Engineer: The target is a carrier domain-containing protein from Gammaproteobacteria.

Target sequence: MENVIRSYLNDLLEMDTETLQDDNNLIEYGLNSLALMFILEKLSARTKKKLNYADFVNNPTIKDWVNIIARAQQM

Starting minibinder: SKMSRKEKIEEAVRLAKRFARLQGDEEELERLAEEIRKLLESLEEEDLDEVIERLREVKEKEPDLADDMDTFISFVKLIKKEQSQ

In silico complex, binder last:
């Protein structure tokens, strides 16, 4: 899952995923609402789970996103 | 879907511009993002290329949307890349 998230960040925002740590604040690295909505849509489609924008924007790190998705997949 | 290919291309561009101009309504943005993704995933590669070209035209005509159109173009390219895998 982490590699999928890193790939989306690189494809949509050209983030340097090689130097980006999983606890870095993605908003500080250039995440905007448009890209976040598209990432959410891709992740929801991939996991077949409803993922909430508020959860992702309030916890804007790769580490937290992986954990949010893992919890959604256990339900 | 009951929309033609041409209508889907036009709708994708319309929704992209609407998304870029919408402010403050998180729930509506979520619905638009889902609608846009489904619409783009229903298109063939050559239709996605047409959407990209149309978004570049929007970028030229409406410079205040340029950064948003670049993000949309990147999203269309992502969907296109996934279709070829």
């Amino acid at each position: 899952m982490e590699n999928v998230i890193r790939s989306y960040l690189n494809d949509l925002l050209e983030m340097d995923t090689e130097t980006l740590q999983d606890d870095n604040n993605l908003i500080e690295y250039g995440l905007n609402s448009l890209a976040l909505m598209f990432i959410l849509e891709k992740l929801s489609a991939r996991t077949k789970k409803k993922l909430n924008y508020a959860d992702f924007v309030n916890n804007p790190t790769i580490k937290d996103w992986v954990n949010i998705i893992a919890r959604a997949q256990q339900m | 879907s009951k929309m033609s290919r041409k209508e889907k291309i036009e709708e994708a561009v319309r929704l992209a511009k609407r998304f870029a101009r919408l402010q403050g309504d998180e729930e509506e943005l979520e619905r638009l993002a889902e609608e846009i993704r489904k619409l783009l995933e229903s298109l063939e590669e050559e239709d996605l290329d047409e959407v990209i070209e149309r978004l570049r035209e929007v970028k030229e005509k409406e410079p205040d949307l340029a950064d948003d159109m670049d993000t949309f173009i990147s999203f269309v390219k992502l969907i296109k890349k996934e279709q070829s895998q």

All structures and binding outcomes here are computed predictions, not measurements.

The first candidate carries F72R in the binder's helix 4. What happens?

Analyst: It is predicted to weaken binding greatly. Phe72 rests against target Leu34 and Phe38, and with arginine the binder has no reliable placement. Burying a charge among those hydrophobic side chains is probably costly.

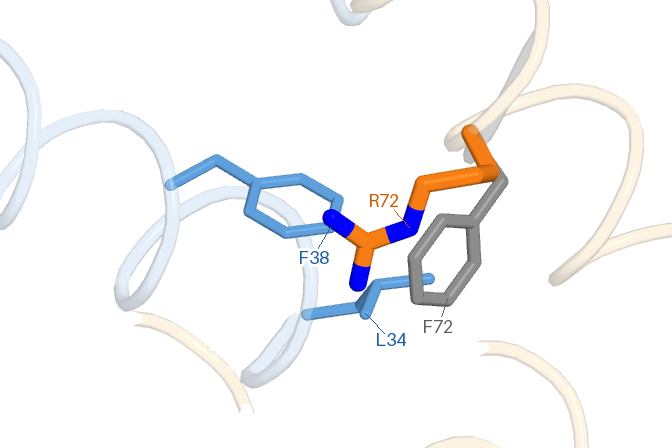
F72R overlaid on the earlier design's pose, with the old side chain gray, the new one orange, and target Leu34 and Phe38 blue. In every panel, a dashed line is a polar contact in that particular model; the description keeps to bonds found in a majority of the models.

Engineer: What about F75M+E82Q, in the same helix?

Analyst: Affinity is expected to fall sharply. Phe75 contacts target Leu12, Phe38 and Lys42, while Glu82 forms a salt bridge with that lysine. Removing both ring and charge leaves no convincing complex, though the blame cannot be divided.

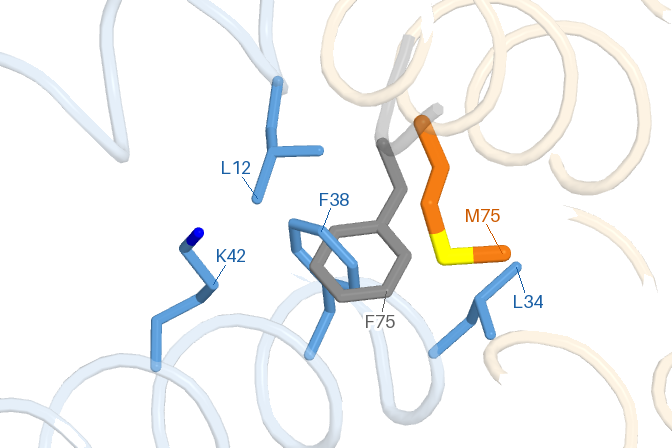
F75M with target Leu12, Leu34, Phe38 and Lys42.

Engineer: And E82K alone?

Analyst: It is predicted to impair binding severely, and the docking becomes uncertain. The reversed charge probably turns attraction to target Lys42 into repulsion.

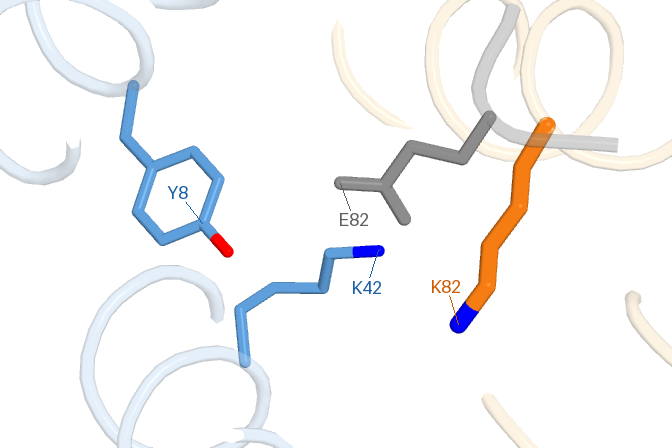
E82K beside target Tyr8 and Lys42.

Engineer: How does E34Y, in helix 2, fare?

Analyst: Predicted binding is essentially unchanged, so the edit is not kept. Binder Glu34 lies against the similarly charged target Glu41. Tyrosine preserves the contact without the charge, suggesting that this repulsion costs little.

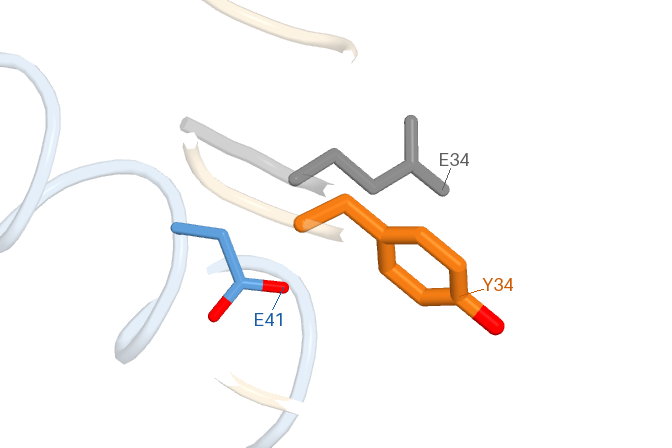
E34Y beside target Glu41.

Engineer: What does E82P do?

Analyst: It is expected to reduce affinity greatly, with no dependable bound arrangement. Proline cannot form the salt bridge to target Lys42, and it may also disturb the end of helix 4 because it lacks a backbone hydrogen bond donor.

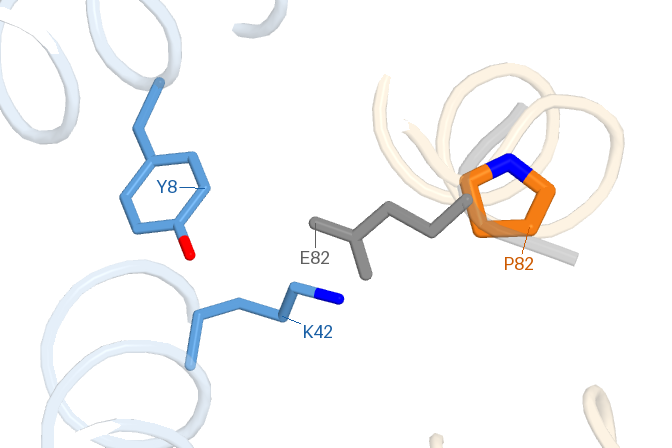
E82P with target Tyr8 and Lys42.

Engineer: Next is F75Y.

Analyst: This is predicted to strengthen binding, and the candidate becomes the parent sequence, the base for further edits. Tyrosine meets the same target residues as phenylalanine: Leu12, Phe38 and Lys42. Its hydroxyl may suit the polar edge of this hydrophobic patch, but the contacts alone do not explain the gain.

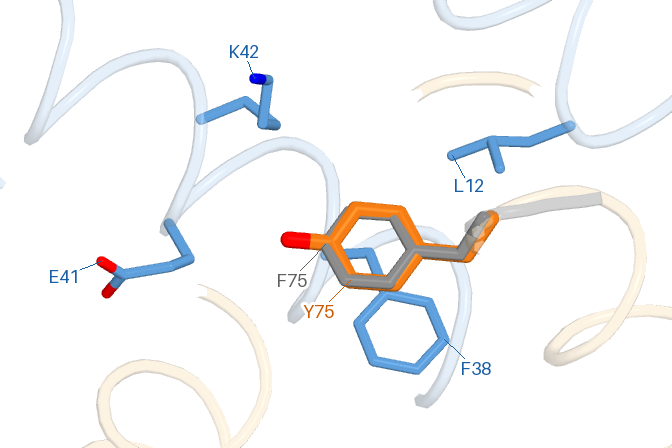
F75Y among target Leu12, Phe38, Glu41 and Lys42.

Engineer: What follows from Y75G+K81N?

Analyst: A large loss of affinity is predicted, and the binder cannot be placed reliably. Glycine removes the ring lying on target Leu12, Phe38 and Lys42 and may loosen helix 4. Asparagine gives up Lys81's salt bridge to target Asp11. Either edit could be responsible.

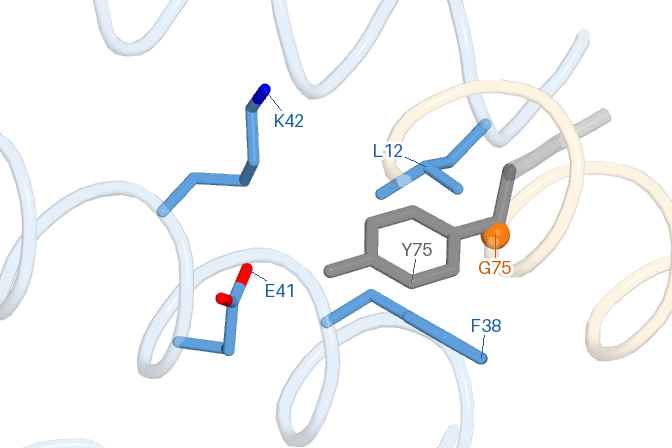
Y75G with target Leu12, Phe38, Glu41 and Lys42.

Engineer: How about F19W+E82D, in helices 1 and 4?

Analyst: The pair is predicted to weaken binding. Phe19 touches target Leu34, Met37 and Phe38, whereas tryptophan misses Phe38. Asp82 still pairs with target Lys42, but binder Glu30 loses its salt bridge to target Lys50. The bulkier ring may shift the fit, though its effect is not isolated.

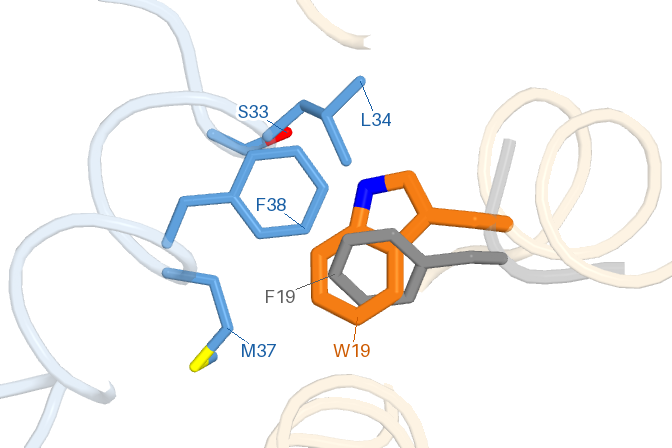
F19W near target Ser33, Leu34, Met37 and Phe38.

Engineer: And E34K+E41D, both in the binder's helix 2?

Analyst: They are expected to reduce affinity. Lys34 makes no lasting contact with target Glu41, despite their opposite charges. Binder Glu41 pairs with target Lys42, but aspartate does not, perhaps being too short. That lysine also loses contact with binder Tyr75 and ends up near the positive binder Arg37.

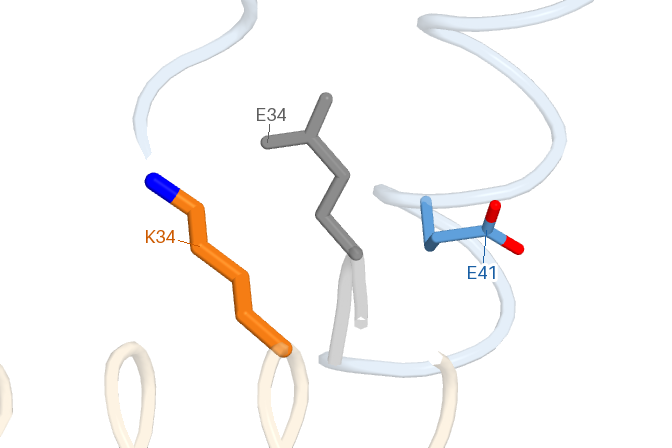
E34K beside target Glu41.

Engineer: The next candidate has L22R+Y75A.

Analyst: Binding is predicted to be much weaker, with no trustworthy docking. Leu22, in a binder loop, has no stable target contact to lose, while alanine cannot replace Tyr75's broad surface against target Leu12, Phe38 and Lys42. The missing ring is a plausible cause, but arginine may contribute.

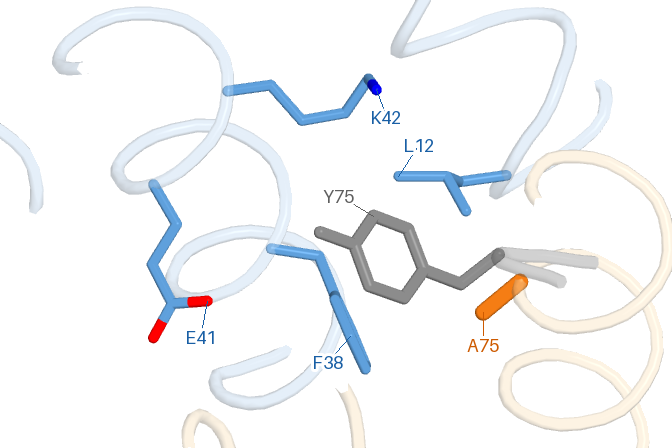
Y75A with target Leu12, Phe38, Glu41 and Lys42.

Engineer: What about E34R+Y75F?

Analyst: Expected affinity stays about level, and the parent sequence stands. Arg34 touches target Glu41 without forming a salt bridge. Phe75 keeps tyrosine's partners, although binder Leu78 slips off target Leu12. Arginine might offset the return to phenylalanine, but that is an inference.

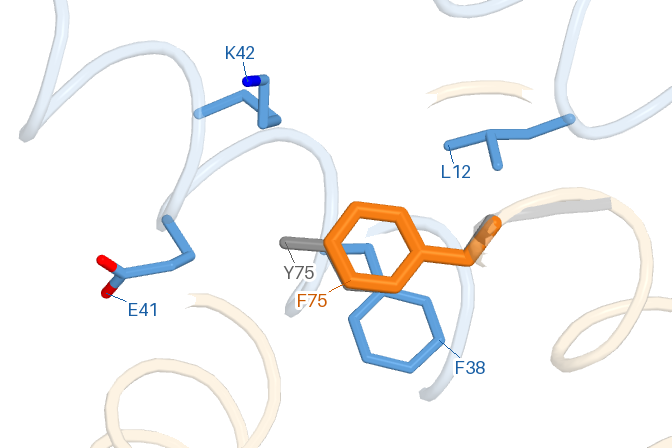
Y75F among target Leu12, Phe38, Glu41 and Lys42.

Engineer: How does T71I+F72V, in helix 4, turn out?

Analyst: It is expected to enhance affinity, and both edits join the parent sequence. Like threonine, Ile71 contacts target Leu34, Ala35 and Phe38, while Val72 retains phenylalanine's contact with target Phe38. Replacing a hydroxyl with hydrocarbon plausibly suits this nonpolar surface, though neither edit can be credited alone.

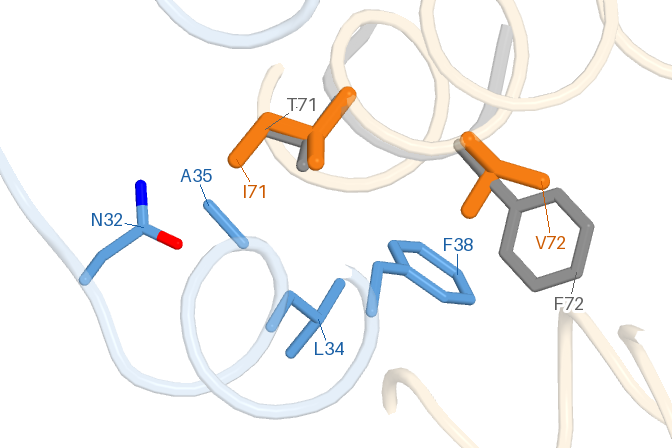
T71I+F72V with target Asn32, Leu34, Ala35 and Phe38.

Engineer: And L22M+L43F, both in binder loops?

Analyst: Together they are predicted to improve binding, and both are carried forward. Met22 reaches target Ser33 and Leu34, where leucine has no steady hold, although binder Leu29 eases away from target Met37. Position 43 has no persistent target contact with either side chain. Methionine's flexible reach may explain the gain, but Phe43 could act through the binder's fold.

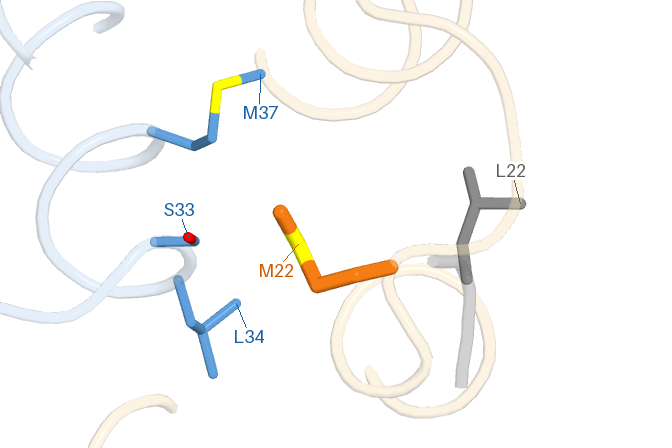
L22M near target Ser33, Leu34 and Met37.

Engineer: What does F19L do?

Analyst: It makes little difference to predicted binding, so Phe19 stays. Leucine keeps target Leu34 and Phe38 but loses Met37. Binder Leu29 picks up that methionine, while binder Met22 loses target Leu34. These rearrangements may roughly balance.

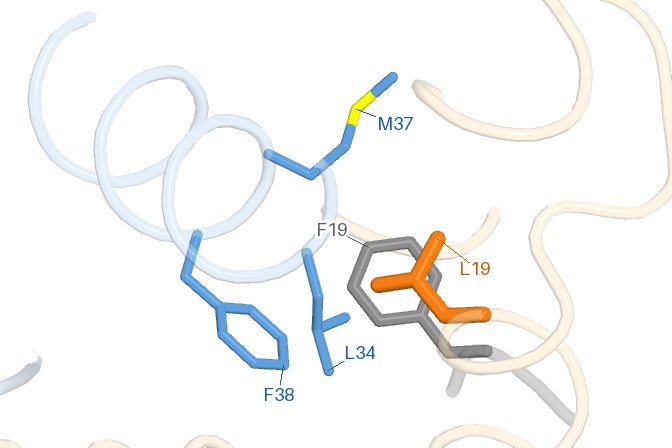
F19L with target Leu34, Met37 and Phe38.

Engineer: Next is E30K+E41D, in the binder's helix 2.

Analyst: This candidate is predicted to impair binding severely. Lys30 still touches target Met37, but the salt bridges from binder positions 30 and 41 to target Lys50 and Lys42 both disappear. Binder Met22 also leaves target Ser33 and Leu34, and binder Ala33 leaves target Glu41. Losing both charge pairs probably loosens the wider interface.

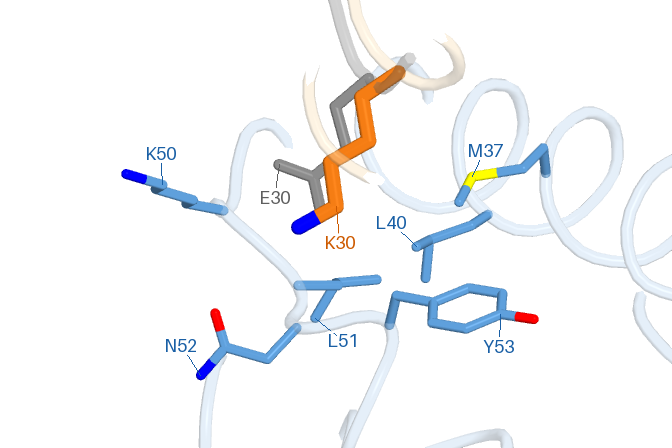
E30K with target residues including Met37, Lys50 and Tyr53.

Engineer: How about L29A+E30K, in the same helix?

Analyst: Weaker binding is predicted. Position 29 only grazes target Met37 before and after, while Lys30 again forfeits the bridge to target Lys50. Binder Met22 loses both its partners, and binder Ile71 loses target Leu13. The charge reversal is the likely cause, although it never appears alone.

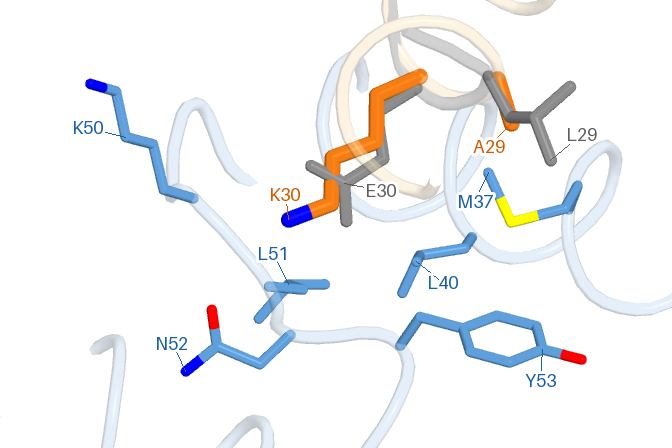
L29A+E30K with target residues including Met37, Leu40 and Lys50.

Engineer: And R37Y, also in helix 2?

Analyst: It is expected to reduce affinity sharply. Arg37 lies against target Glu41 and Ala45 and forms a salt bridge with the glutamate. Tyrosine touches both, plus target Lys42, but offers no charge. Binder Glu41 also loses its bridge to that lysine, and binder Ala33 and Ile71 lose target Glu41 and Leu13, respectively. The added packing, including binder Leu29 on target Met37, apparently cannot compensate.

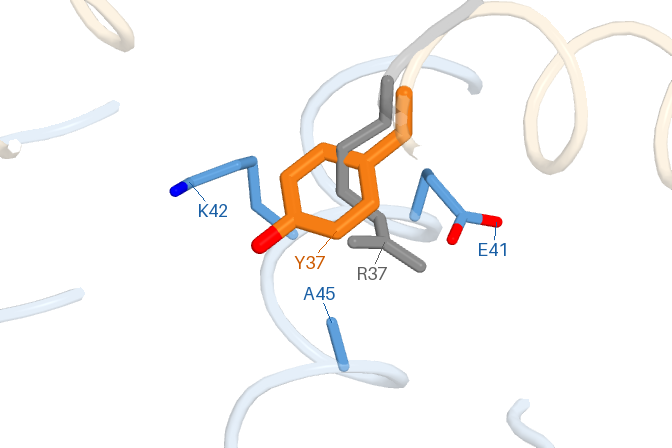
R37Y beside target Glu41, Lys42 and Ala45.

Engineer: Which design is best overall?

Analyst: The one carrying L22M+L43F+T71I+F72V+F75Y. It is predicted to bind far more strongly than the starting design, with a confidently modelled interface.

Final sequence: SKMSRKEKIEEAVRLAKRFARMQGDEEELERLAEEIRKLLESFEEEDLDEVIERLREVKEKEPDLADDMDIVISYVKLIKKEQSQ

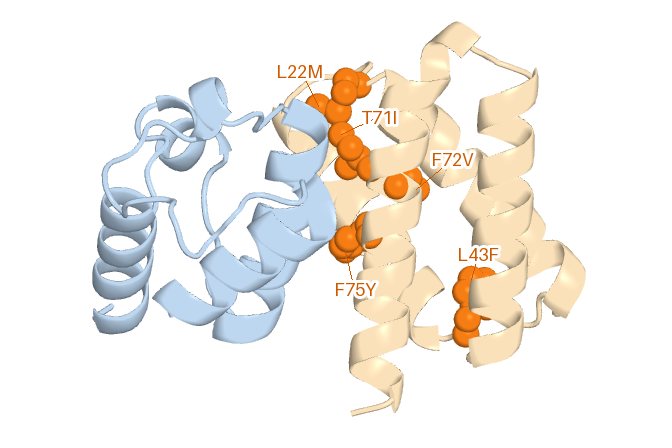
The whole final complex, with the target pale blue, the binder pale orange and side chains that differ from the start as orange spheres.

Engineer: What does this target want from a binder?

Analyst: The predictions favor hydrophobic cover over target Leu12, Leu34, Met37 and Phe38. On the binder, that means an aromatic ring at 75, preferably tyrosine, and nonpolar residues at 71 and 72, where isoleucine and valine are favored as a pair. Phenylalanine or leucine serves at 19. Methionine at 22 extends the cover, though its predicted benefit is seen only alongside Phe43.

Around that patch, they favor complementary charges: binder Arg37 facing target Glu41, binder Glu41 and Glu82 facing target Lys42, binder Glu30 facing target Lys50, and binder Lys81 facing target Asp11. Single edits support Arg37 and Glu82, while the evidence for the others comes from combined edits. Binder position 34 is comparatively tolerant.

The predictions argue against arginine at 72, tyrosine at 37, and lysine or proline at 82. With less certainty about the individual edits, they also disfavor removing the ring at 75, enlarging the one at 19, shortening the binder's acid at 41, or reversing the charge at 30.